Client: My target is a PAAR domain-containing protein from Betaproteobacteria, possibly just one domain of it: MAQRPVIRKGDTTSHGGVVVTGDETVVIFGQPMARVGDQVTCPRCNGTHVIVEGIETTGSDRKTALEGMKTSCGATLIASQRFYQLG

My starting binder is a nanobody: QVQLVESGGSLVQPGGSLRLSCAASGRTSSITAMGWFRQAPGKEREFVAAINWKVGFKNYADSAKGRFTLSRDNTKNTVYLQMNSLKPDDTAVYYCAALVRLPTRRPITIEIYWGQGTQVTVSS

Here is the predicted structure of the unmutated complex.
């Protein structure tokens, strides 16, 4: 019911990281939509990090990431746009 | 082919009210959301408010919450922004925007279409 901004490649995390992959088949204002399993960087945490939360959506093979959802190192995703929202 | 026409921008005193309108025409069946952004002199354009076209969910920037109300006329593809308790910091060009799902097969593409803007000035 409540909607939240969609996360895209290039968006940041609460740890100062960056989402570095996305779904090239779904483009939102010029940037690929991010999904569960997409890679994120983290300047605070060792190792490889990925998005681990999402919602089911039409048109993607993996769950769509929204603002406030988590990465594998516990960071939260921060959207760079607020117009396109899902829920 | 989506055209957006704004109206309602004016000079108003602090504490006053204005109602902005935006009418969409053209291929309006491809619109998934409509809303408002604003750009003050020397600042970047910022999100103000939007309504999801299918489910009617509204969201507001923090600067708008409690003072601005977004509404729509379902029969006319029109959105309104009721702005109350206006402050000098609300002075800006207000742009209507629509989220449009392009008719392409792949990739699935969502783009923003913009109106030409309407000036709101809050000054005593």

How does it sit?

Consultant: Everything I say about structures and binding comes from computational prediction, not measurement. Numbering runs sequentially along each chain, with no antibody scheme. The binder's CDR3 lies along a target strand, with I108 and I110 making backbone hydrogen bonds to target T25, V27 and F29. Binder F37, F47, A50, A97, L99 and I112 surround the target's loop residue F83, while CDR2 reaches target A2, Q3 and Q85. Each trial is compared with the reference, the best design so far.

Client: What does E111M do? This CDR3 glutamate only grazes target F29 and G30.

Consultant: It is predicted to impair binding. Methionine still grazes F29. Binder R106 gains a hydrogen bond to the backbone of target G59, but binder P107 loses target V27, so the loop may settle less favorably.

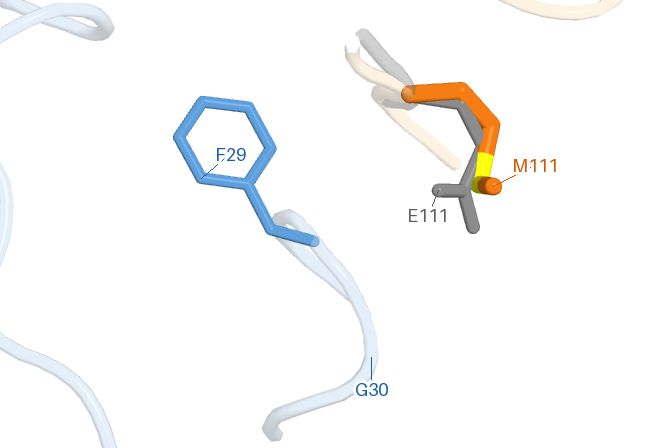
E111M beside target F29 and G30, with the old side chain gray, the new one orange and target residues blue. Only one of the repeated predictions is pictured each time, with dashes for its possible hydrogen bonds; the text counts only contacts that most of the models share.

Client: And N59Q in CDR2? The asparagine rests against target Q85 and hydrogen-bonds to it.

Consultant: This edit is predicted to impair binding too. Glutamine keeps both interactions, so the contacts don't explain the result.

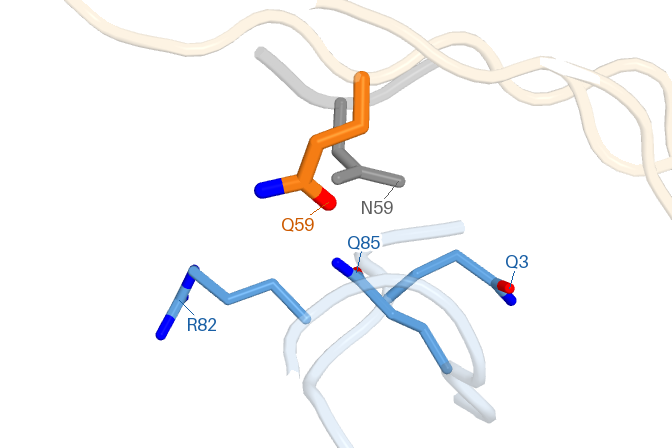
N59Q with target Q3, R82 and Q85.

Client: In CDR3, L99 nestles against target F29, F83 and Y84. What about L99K?

Consultant: Lysine is predicted to impair binding severely, and no reliable complex emerges. Burying a charge among those aromatic rings is probably too costly.

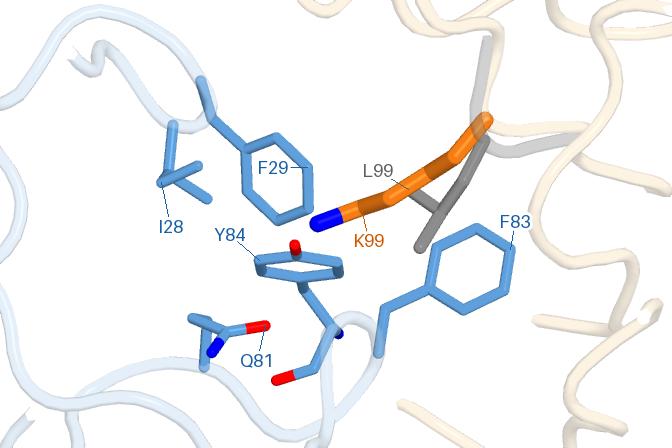
L99K laid onto the earlier design's pose, with target I28, F29, Q81, F83 and Y84.

Client: How does N52Y fare, where CDR2 touches target Q3?

Consultant: Predicted binding is about the same. Tyrosine trades that contact for a hydrogen bond to the backbone of target F83, and binder F57 loses target A2. The gains and losses may cancel.

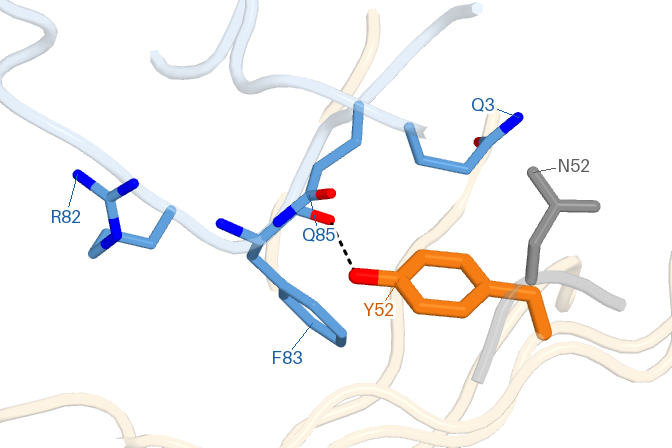
N52Y with target Q3, R82, F83 and Q85.

Client: Nearby, V55 just brushes target Q3. What happens with V55K?

Consultant: It is predicted to leave binding essentially unchanged. Lysine skims target G87 instead, and binder F57 again loses target A2. This position is probably exposed enough to accept a charge.

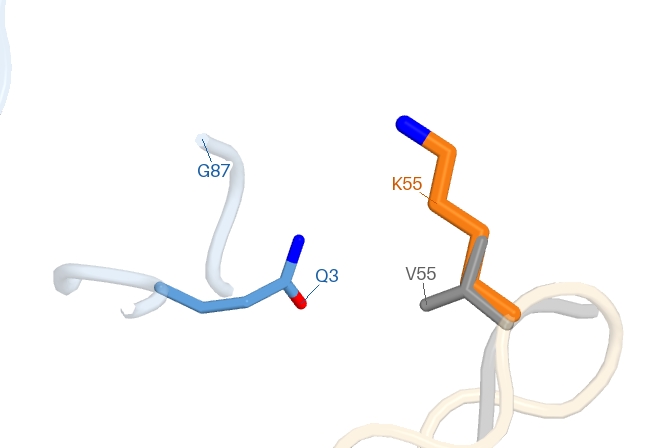
V55K with target Q3 and G87.

Client: P107 in CDR3 lies against target T25 and V27. And P107R?

Consultant: Little changes in predicted binding. Arginine keeps T25 but gives up V27, suggesting that the proline ring is dispensable.

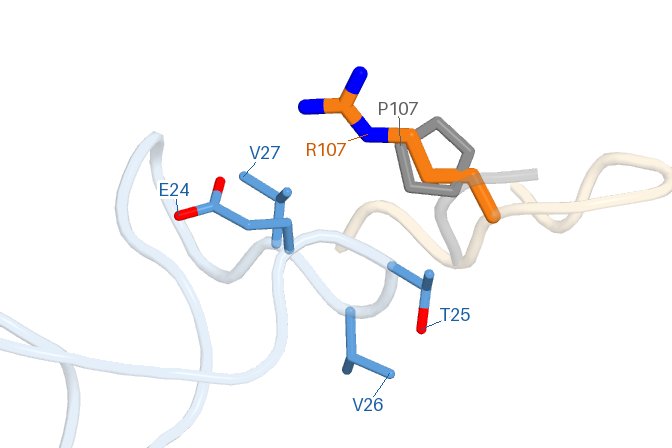
P107R with target E24, T25, V26 and V27.

Client: What about A97H, at a CDR3 alanine that contacts target F83?

Consultant: Histidine is predicted to impair binding sharply, leaving the binder's placement uncertain. Its ring likely claims space that F83 needs.

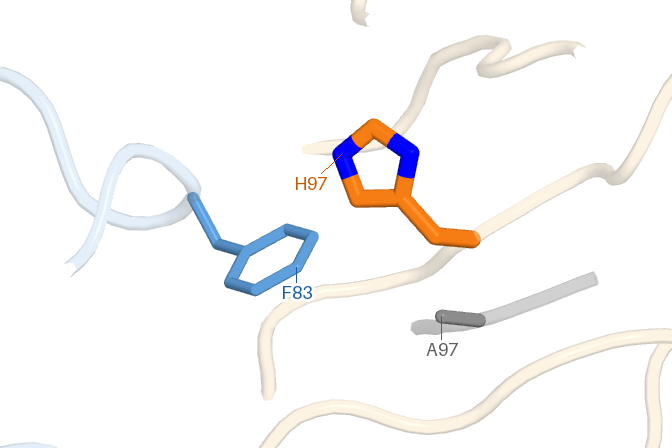
A97H with target F83.

Client: A33 in CDR1 has only a faint contact with target F83. How does A33L do?

Consultant: It is predicted to impair binding greatly, with no dependable pose. A residue that hardly touches the target can still line a pocket, and leucine may crowd this one.

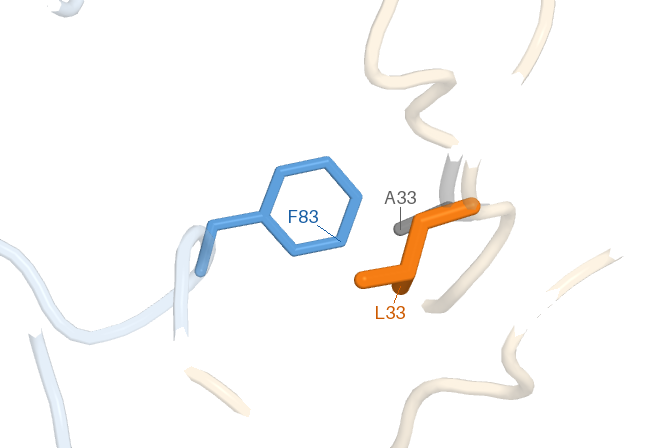
A33L with target F83.

Client: Back to L99, against target F29, F83 and Y84. What does L99W give?

Consultant: Tryptophan is predicted to impair binding badly, and the complex has no convincing arrangement. Though hydrophobic, its rigid double ring is probably too bulky here.

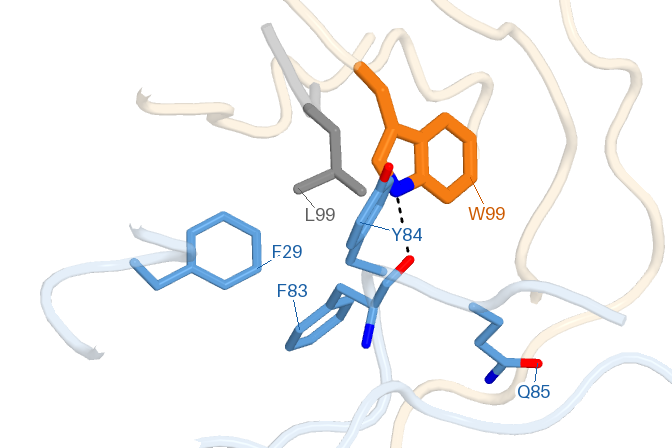
L99W with target F29, F83, Y84 and Q85.

Client: And L99M, replacing the same leucine among the same target rings?

Consultant: This edit is predicted to improve binding, so it joins the reference. Methionine keeps F29, F83 and Y84, though binder F57 loses target A2. Its uncharged, flexible, unbranched chain may fit between the rings more comfortably.

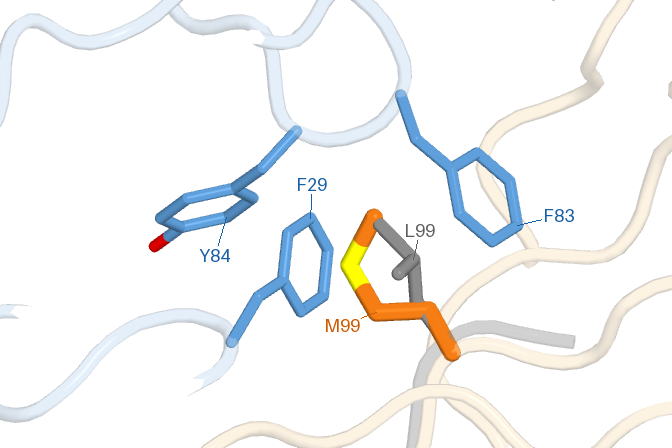
L99M with target F29, F83 and Y84.

Client: R106 in CDR3 leans on target T25. What comes of R106H?

Consultant: Binding is predicted to stay much as it is. Histidine makes no consistent target contact, while binder A33 now sits against target F83. The arginine's contact apparently adds little, or that shift offsets its loss.

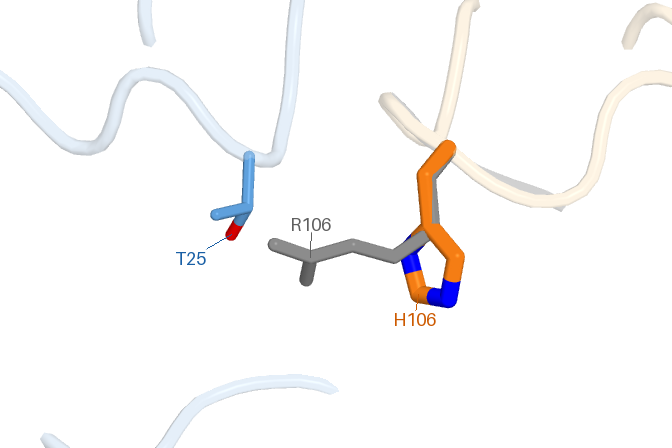
R106H with target T25.

Client: What about A50M? That CDR2 alanine touches target F83.

Consultant: It is predicted to impair binding heavily. Methionine still contacts F83, so the contacts alone don't explain it, but I suspect the longer chain cramps the pocket.

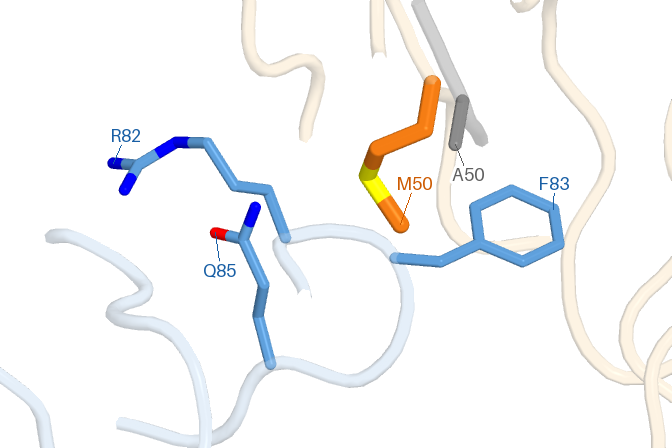
A50M with target R82, F83 and Q85.

Client: And M34I in CDR1, which only grazes target F83?

Consultant: The prediction shows no real change in binding. Isoleucine grazes F83 as well, and binder A33 gains contact with that ring. Position 34 usually faces the nanobody's core, which may explain the tolerance.

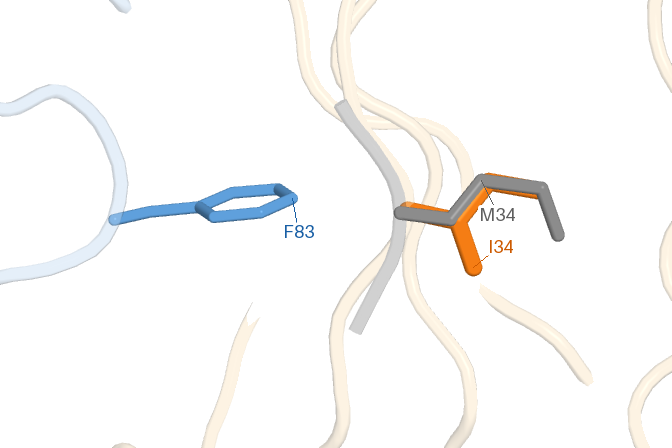
M34I with target F83.

Client: The reference has M99 against target F29, F83 and Y84. How does M99F compare?

Consultant: Phenylalanine is predicted to impair binding drastically, and no trustworthy pose remains. As with tryptophan, a rigid ring seems not to fit where leucine and methionine do.

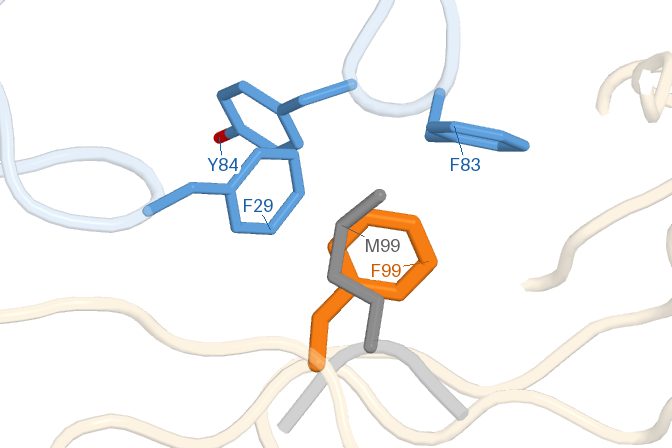
M99F with target F29, F83 and Y84.

Client: G35 in CDR1 makes a glancing contact with target F83. What does G35V do?

Consultant: Valine is predicted to impair binding severely, with the docking left unresolved. Glycine's lack of a side chain probably makes room for F83, and valine would fill that room.

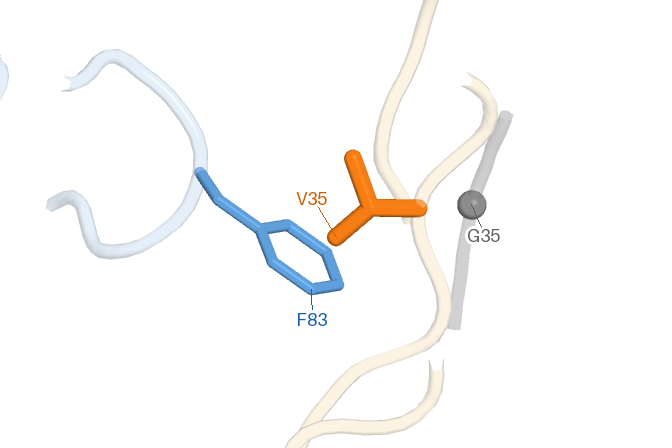
G35V laid onto the earlier design's pose, with target F83.

Client: In CDR3, I108 touches target V26 and forms backbone hydrogen bonds with T25 and V27. And I108P?

Consultant: Proline is predicted to impair binding greatly, yielding no credible complex. It has no backbone NH to donate and restricts the chain's shape, so it likely breaks the strand pairing.

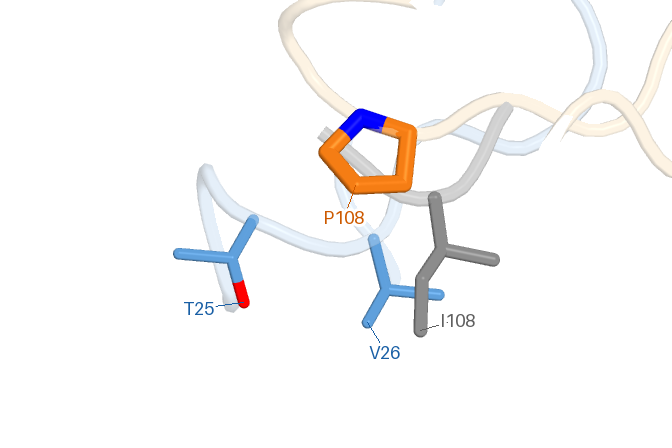
I108P with target T25 and V26.

Client: Along that stretch, I110 pairs with the backbone of target V27 and F29, and in the reference it contacts I28, F29 and Y84. What about I110L?

Consultant: Leucine is predicted to improve binding, and the reference now carries it alongside M99. The hydrogen bonds and contact partners stay the same, so they don't explain the gain. Moving the side chain's branch outward may give a snugger fit.

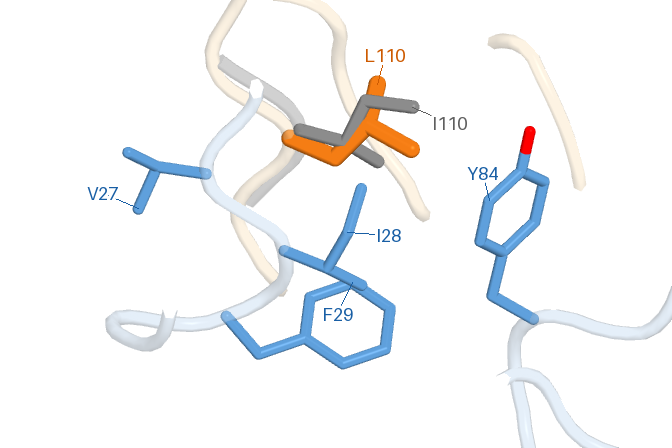
I110L with target V27, I28, F29 and Y84.

Client: F57 in CDR2 now rests on target M1 and Q3. How does F57Y fare?

Consultant: Predicted binding holds about level, so the reference stays. Tyrosine keeps Q3 and loses M1, suggesting that this contact at the chain's end matters little.

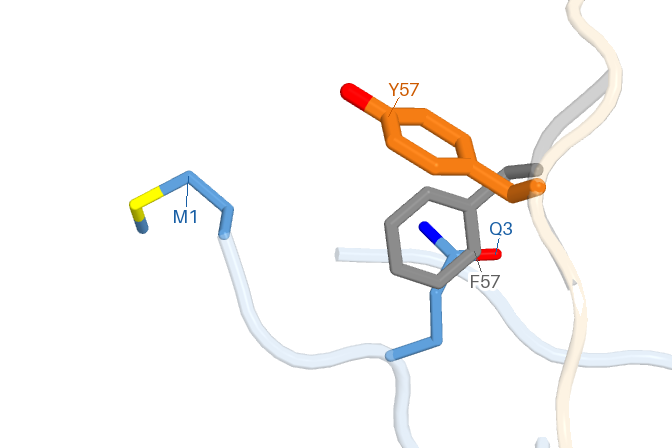
F57Y with target M1 and Q3.

Client: Which design comes out best overall?

Consultant: The one carrying L99M and I110L. Its modelled interface is confident, and it is predicted to improve binding greatly over the start.

Its sequence is: QVQLVESGGSLVQPGGSLRLSCAASGRTSSITAMGWFRQAPGKEREFVAAINWKVGFKNYADSAKGRFTLSRDNTKNTVYLQMNSLKPDDTAVYYCAAMVRLPTRRPITLEIYWGQGTQVTVSS

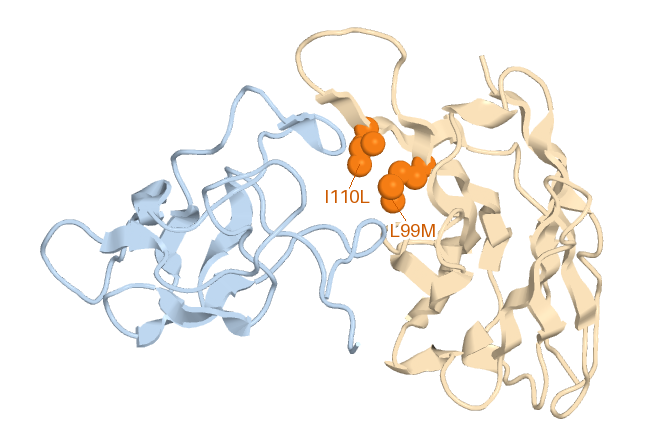
The final complex, with the target pale blue, the binder pale orange and the side chains that differ from the start as orange spheres.

Client: So what does this target want from a binder?

Consultant: The predictions favor a hydrophobic pocket for target F83 and a strand that pairs with the target backbone from T25 to F29.

For the pocket, they favor keeping binder A33, G35, A50 and A97 small. Binder F37, F47 and I112 also line it, though no trial tests them. Position 99, facing target F29, F83 and Y84, does best with flexible, uncharged methionine, followed by leucine.

For the strand, they favor free backbone hydrogen-bonding groups and aliphatic side chains at binder 108 and 110, with leucine preferred at 110. N59 and E111 are best retained, while binder positions 34, 52, 55, 57, 106 and 107 accept the edits tried without a clear gain. The main things to avoid, by these predictions, are extra bulk around target F83, lysine or an aromatic ring at binder 99, and proline at binder 108.